The target was a phage XkdN-like protein, or possibly one domain of it. Its binding site was a mostly helical surface, where a hydrophobic patch lay among charged side chains and a short loop.

Target sequence: MDNKKEMVTIEDILRRKEYFAKKSEETKQLYIPSLDGNIEISKPDRMLCLDAIEMEDAVEGDKYFVYEIVKSPNLKSEKLHAEFGCKDNPLDIVDVLKDNPLDIVDVLFEAGEITDIVKIATKFAGFGVVEEIEDLKN

The starting design was an 80-residue minibinder with this sequence: SIEELKEEVKRKAAAHFNGEEPNSPPPKSGRIAYLLFTMASVVGDLEAAEAAGDEEATARLEALLRSLYVKLEAEIVAQQ

Here is the predicted structure of the unmutated complex.
């Protein structure tokens, strides 16, 4: 690509159709200290963010965000929920916890890790990388 | 004004993602991050609607941006 900054055309976009499809599927690995291992996350989109924002409880919104963005391990695994979704508490409201699949996020991650994952994922989606063109002001 | 709101969103986003201390206590929630991401996305769409002269989309996106900003301010207060 030339150093010249040119206007992106529809033809440029169509020529790179496979690149744009792969870009939306791009993932990133994160080291999680409490797990002593890596997870894989995808890029959040606006709909996921709006759904999380509409949840009244901000902590539940964060759990929903992480639940949807983590692609490996599969947090939606029935085996995982069967093994870790039930708490061993005699006064346990296990059916409530099983009815709220987002609680698996609290089982697996520390609160600080949850907020860190959210911030990294939003940055991974390209937040803050678009620059205003100063040459147009001259 | 809506132009002032757009600039405020860009400024808050930059401060949030680029200005934080590594040793600061973690916030209670990551909601501010995805609020700012969403608002920045809406600003982009709003500017496109304005350029296209699409008055209906412009009005809808302005209303959305203002409602998100109210939520952002509330969340900033909640996390202090």

The binder's second helix lay across the site, supported by its first and third helices and a connecting loop. All structures and binding effects described here came from computation, with no measurement behind them. Each variant was built on the best design so far, called the template, and compared with it.

The first variant was Y34L. In the binder's second helix, Y34 rested against the target's C49, A52, I53, F65 and V118 and hydrogen-bonded to its D62. The substitution was predicted to be very helpful, and the variant became the template. L34 kept the contacts with C49, I53, F65 and V118 but gave up A52 and D62, while the binder's R31 gained a hydrogen bond to the backbone of the target's I53. A compact aliphatic side chain probably fitted this hydrophobic patch better than a long aromatic one with a polar tip, even at the price of a hydrogen bond.

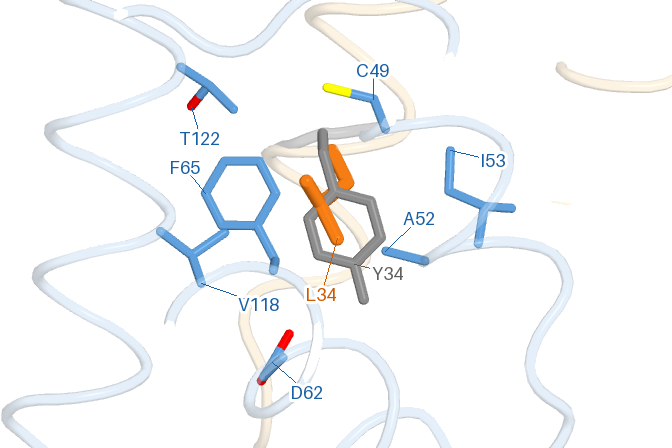
Y34L among the target's C49, A52, I53, D62, F65 and V118, with the old side chain gray, the new one orange and target residues blue. Only one of the repeated predictions is pictured each time, with dashes for its possible hydrogen bonds; the text counts only contacts that most of the models share.

Farther along the same helix, D45I replaced an aspartate that formed a salt bridge with the target's R46. This was predicted to be very harmful. Isoleucine still touched R46 but could not pair with its charge, and the binder's S41 and V42 also lost their contacts with it. The aspartate may have held the flexible arginine where its neighbors could reach it.

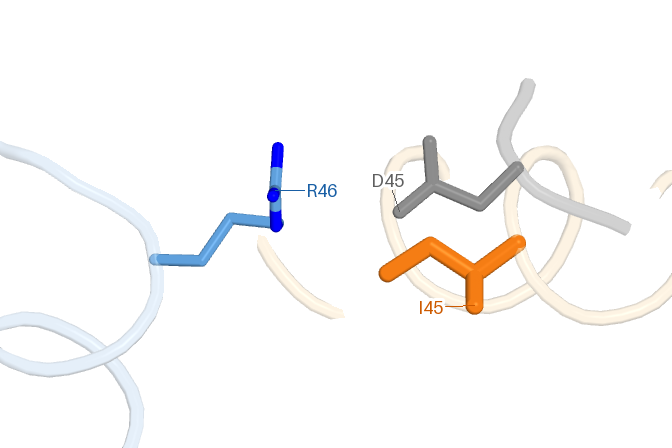
D45I beside the target's R46.

N18D + L35A changed a first-helix residue with no stable target contact and a second-helix leucine that leaned on the target's I53. The pair was predicted to be harmful. D18 made no lasting contact either, and A35 only grazed I53. Reduced hydrophobic coverage was a plausible cause, although the added charge at position 18 could not be excluded.

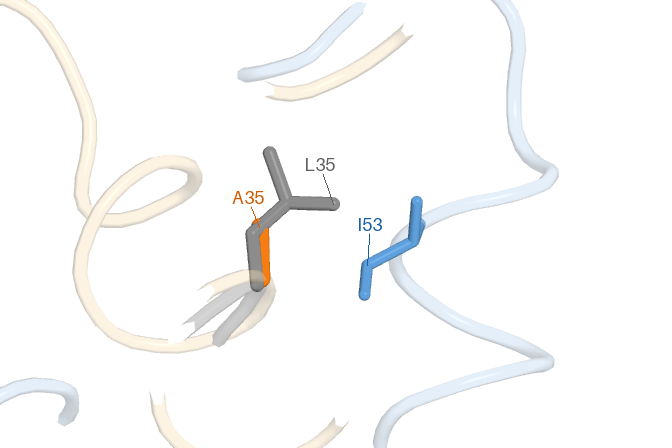
L35A beside the target's I53.

D45N + K71E altered the aspartate paired with the target's R46, along with a third-helix lysine that only brushed the target's I53 and E54. The prediction was that this would be strongly harmful. N45 scarcely reached R46, E71 scarcely reached I53, and the binder's V42 lost touch with R46. Asparagine resembles aspartate in shape but is neutral, so this result, like D45I, suggested a need for negative charge. However, placing a glutamate near the target's E54 may also have contributed.

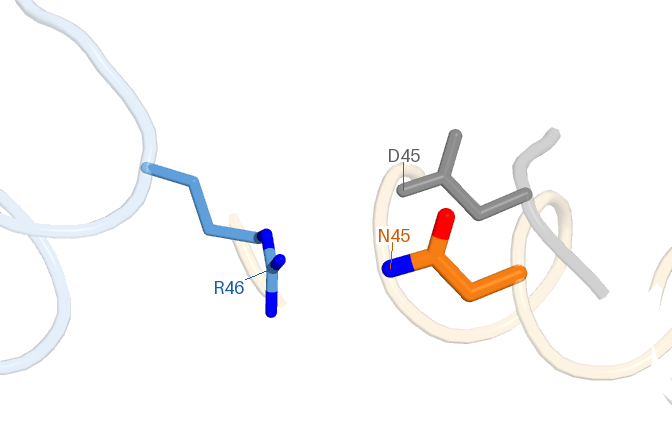
D45N beside the target's R46.

T38S + S41D changed two residues about a turn apart in the second helix. T38 sat against the target's L50, and S41 hydrogen-bonded to its R46. Together the substitutions were predicted to be helpful, and they joined Y34L in the template. S38 made only glancing contact with R46, C49, L50 and I53, whereas D41 lay against R46 and formed a salt bridge with it. Elsewhere, the binder's E20 gained a salt bridge with the target's K119. A second carboxylate at the arginine offered a likely explanation, but neither substitution was tried alone, and the smaller serine may have mattered too.

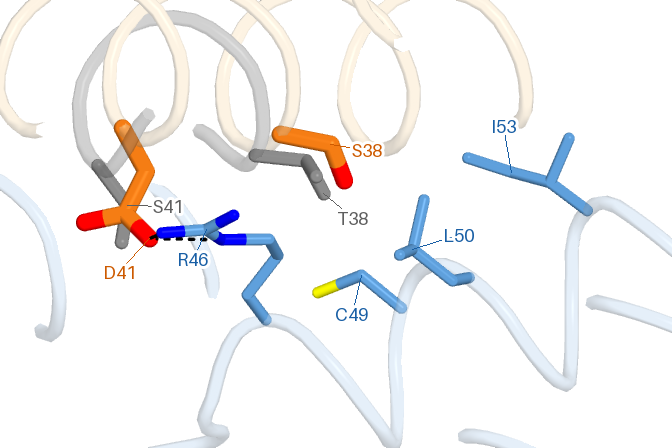
T38S + S41D near the target's R46, C49, L50 and I53.

S38L + K71I put hydrophobic side chains in place of that serine and the third-helix lysine, both only lightly in touch with the target. It was predicted to be highly harmful. L38 pressed against the target's R46, L50 and I53, I71 had no stable contact, and the binder shifted, losing contacts made by its H16, R31 and V42. Leucine may have been too bulky at position 38, gaining local contacts while displacing the rest of the interface, though its effect was not separated from that of K71I.

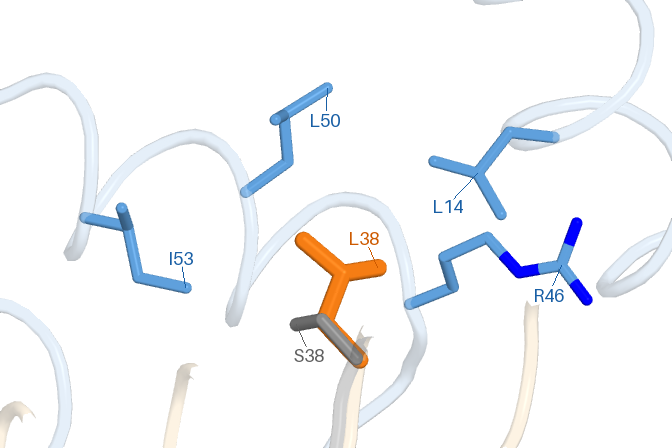
S38L near the target's R46, L50 and I53, with the old binder laid onto the new pose.

V42Q replaced a second-helix valine that lay against the target's R46. This substitution was predicted to be very harmful. Q42 no longer contacted R46 and only skimmed L50, and the binder's F17 lost its hold on the target's K123. Valine probably supplied a compact nonpolar surface for the arginine to rest on, which the longer, polar glutamine did not.

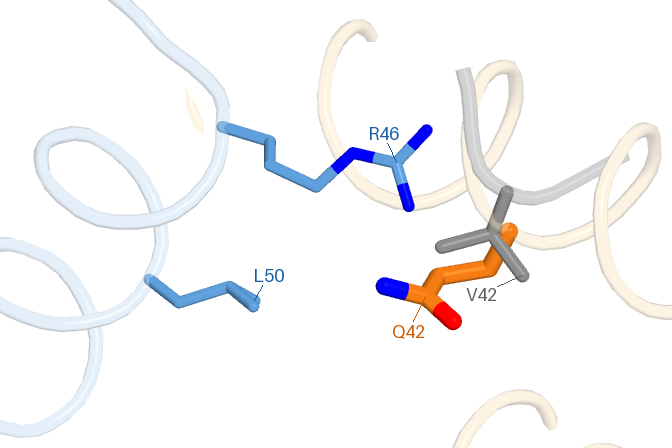
V42Q near the target's R46 and L50.

In the loop before the second helix, S29N changed a serine touching the target's A58. It was predicted to be harmless, with no real gain, so the template stayed as it was. N29 touched A58 just as serine had, suggesting that either small polar residue would serve. The binder's K71 gained a salt bridge with the target's E54, while the bridge from its E20 to K119 and the bond from its R31 to the E56 backbone disappeared, with little net effect.

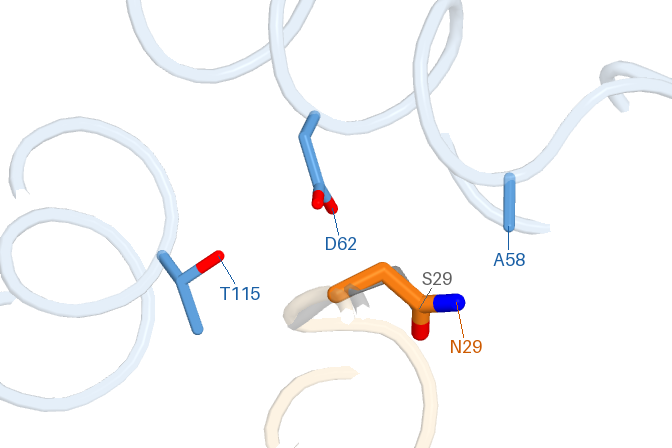
S29N near the target's A58, D62 and T115.

R31M was made at the start of the second helix. There, R31 hydrogen-bonded to the backbone of the target's A52, I53, M55 and E56 and lay against I53 and A58. The change was predicted to be severely harmful. Methionine kept the contacts with I53 and A58 and added G61, but all those hydrogen bonds were gone. Backbone carbonyls at the end of a helix are good partners for arginine's positively charged tip, and methionine apparently could replace only its nonpolar stem.

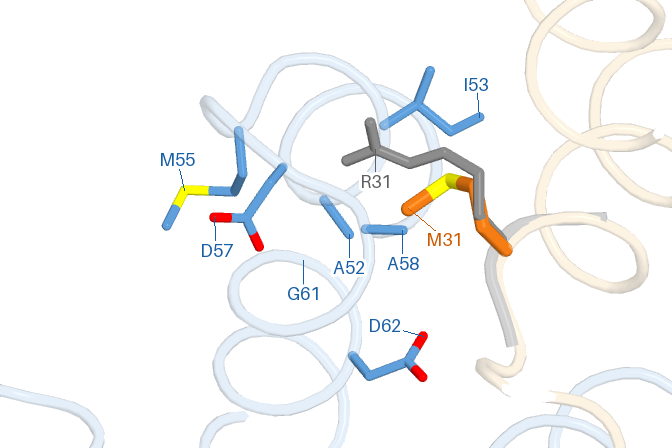
R31M near the target's A52, I53, M55, A58 and G61.

E75I replaced a third-helix glutamate that was only just within reach of the target's A58. It was predicted to be harmful. I75 made no stable contact, and the binder's S29 and E20 lost their links to the target's A58 and K119. These small changes did not clearly explain the result.

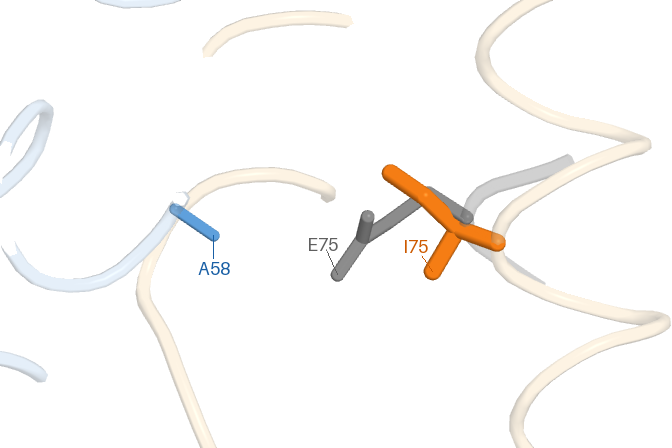
E75I near the target's A58.

P26K + L35F combined a change at a loop proline, which had no stable target contact, with a change at the leucine resting on the target's I53. The combination was predicted to be harmful. K26 reached the target's G112 and formed a salt bridge with D116, and F35 still touched I53, but the binder's S29 lost A58. A new salt bridge was therefore no guarantee of improvement. The bulkier ring or the loss of proline's rigidity could have outweighed it, but the contacts did not settle the matter.

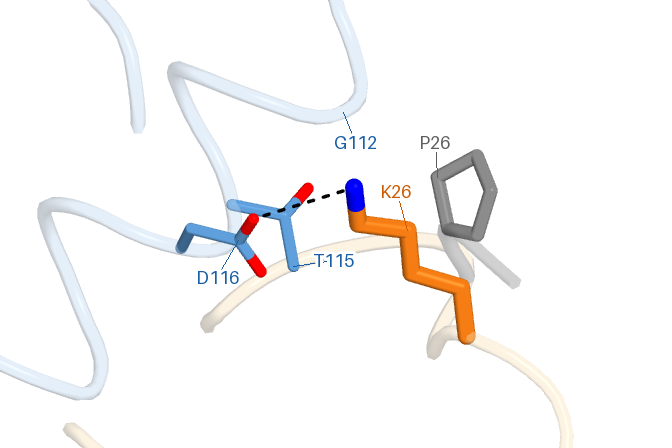
P26K near the target's G112, T115 and D116.

L35R + D45M replaced both the leucine on the target's I53 and the aspartate paired with its R46. This variant was predicted to be very harmful. No reliable binding arrangement emerged, so its new contacts could not be read. It removed an acid that earlier variants had suggested was important and put a charge beside a hydrophobic residue, and either might have been responsible.

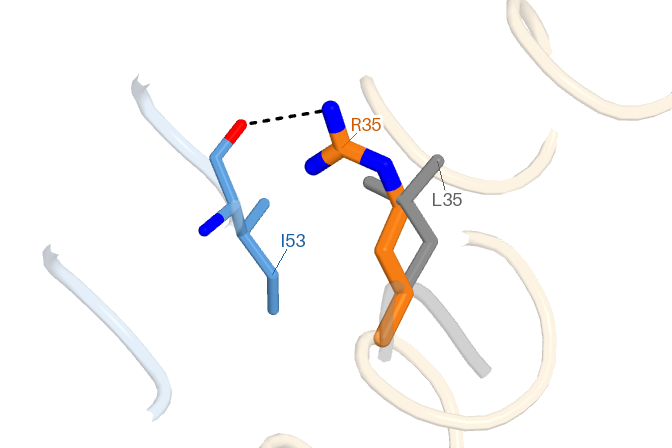
L35R near the target's I53.

K71R + E75W enlarged two third-helix residues at the rim of the interface, where K71 brushed the target's I53 and E54, and E75 brushed its A58. The pair was predicted to be strongly harmful. Again the binder could not be placed with confidence. Crowding at the rim was conceivable, but there were no dependable contacts to show it or to single out either substitution.

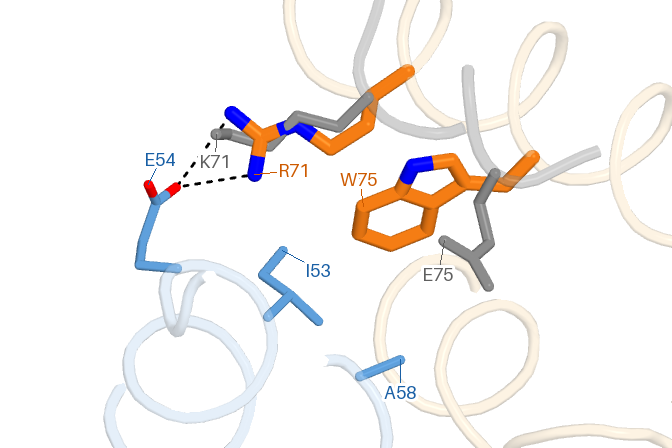
K71R + E75W near the target's I53, E54 and A58.

K71S shortened that same lysine, with its faint contacts to the target's I53 and E54. On its own this was predicted to be harmless, though no improvement, and it was not kept. S71 had no lasting target contact, and the rest of the interface was unchanged. The lysine thus seemed dispensable. That cast more suspicion on its partners in the earlier double variants, without showing that glutamate, isoleucine or arginine would be tolerated here.

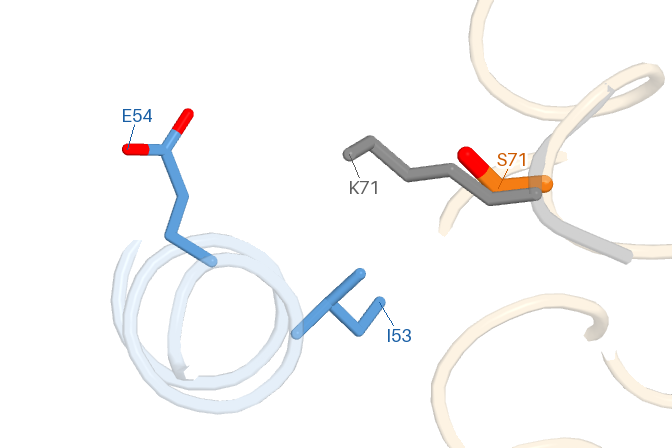
K71S near the target's I53 and E54.

P26I revisited the loop proline that made no stable contact with the target. The prediction was a harmless, essentially neutral change, and the template was retained. I26 also stayed clear of the target, and the peripheral contacts were reshuffled as they had been with S29N. Proline's rigidity therefore seemed unnecessary, so the trouble with P26K + L35F more likely lay in one of its incoming side chains.

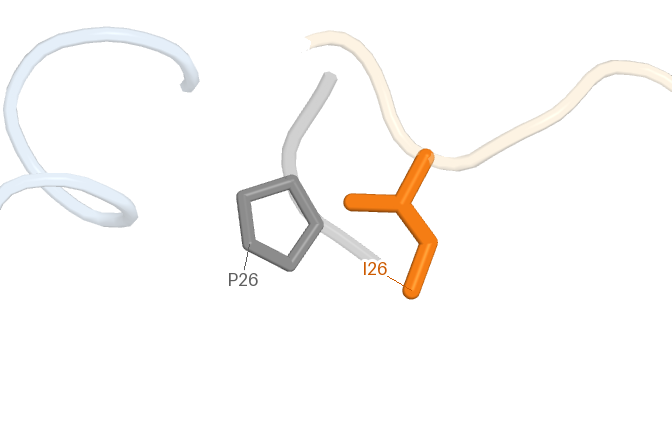
P26I with the old binder laid onto the new pose and no target residue close enough to be drawn.

V42I added one carbon to the valine lying against the target's R46. It was predicted to be harmless but offered no advantage, and valine stayed. I42 preserved the contact with R46, and the binder's D41 gained a backbone hydrogen bond with that arginine. Set beside V42Q, this suggested that the position suited a branched, nonpolar side chain, with some latitude in size.

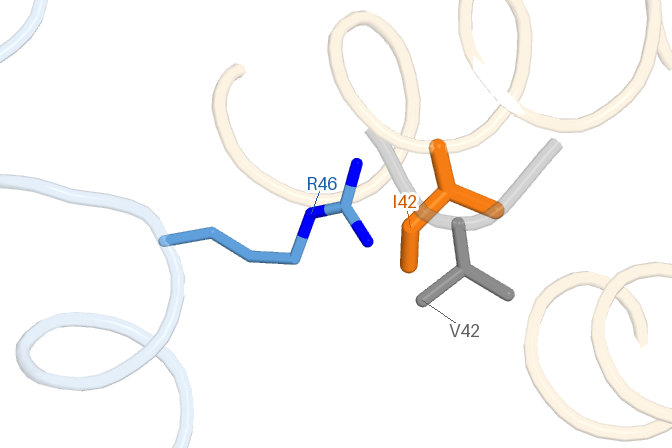
V42I beside the target's R46.

F37L replaced a second-helix phenylalanine nestled against the target's C49, T122 and A125. This was predicted to be harmful. L37 kept T122 and A125 but lost C49, and the binder shifted, with its H16 and F17 losing contact with the target's K119. The ring probably spanned the space between two target helices in a way that leucine could not. The move from aromatic to leucine that had suited position 34 did not carry over to position 37.

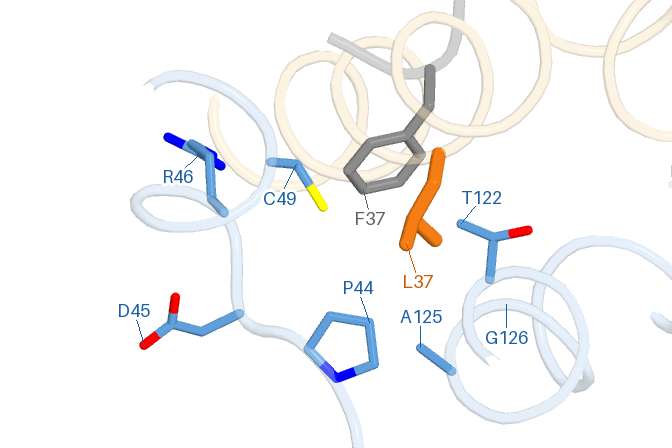
F37L near the target's R46, C49, T122 and A125.

The best design overall was Y34L + T38S + S41D, which had a confidently modelled interface and was predicted to be a large improvement on the starting design.

Its sequence was: SIEELKEEVKRKAAAHFNGEEPNSPPPKSGRIALLLFSMADVVGDLEAAEAAGDEEATARLEALLRSLYVKLEAEIVAQQ

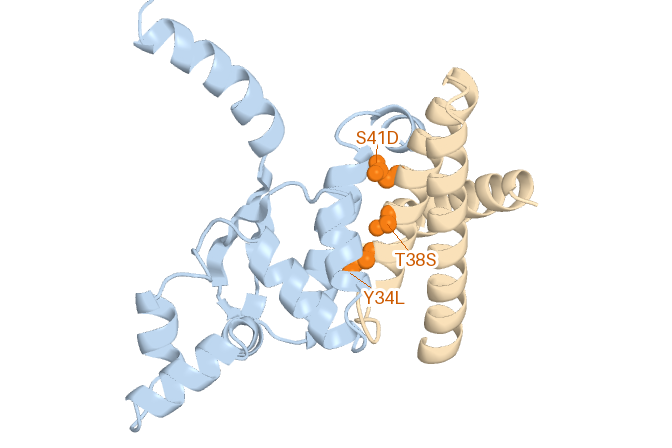
The whole final complex, with the target pale blue, the binder pale orange and the side chains that differ from the start shown as orange spheres.

The predictions favored an interface carried by the binder's second helix. Its hydrophobic center called for leucine over tyrosine at position 34, against the target's C49, I53, F65 and V118, and phenylalanine over leucine at 37, against C49, T122 and A125. At one end, arginine at 31 hydrogen-bonded to the target's backbone around A52 to E56. At the other, the target's R46 was best met by aspartate at 45, valine or isoleucine at 42, and aspartate at 41, which was favored together with serine at 38. Leucine at 35 covered the target's I53, though its alternatives were tried only in pairs. The binder's H16 and F17 added support around the target's K119 and K123, but were never varied.

Positions 26, 29 and 71 each tolerated a substitution without predicted gain. The predictions argued against removing the charge at 31 or 45, putting glutamine at 42 or placing a large hydrophobic residue at 75, and less certainly against adding bulk at 38. On this target, they favored well-fitted side chains and polar groups with suitable partners over simply making more contacts.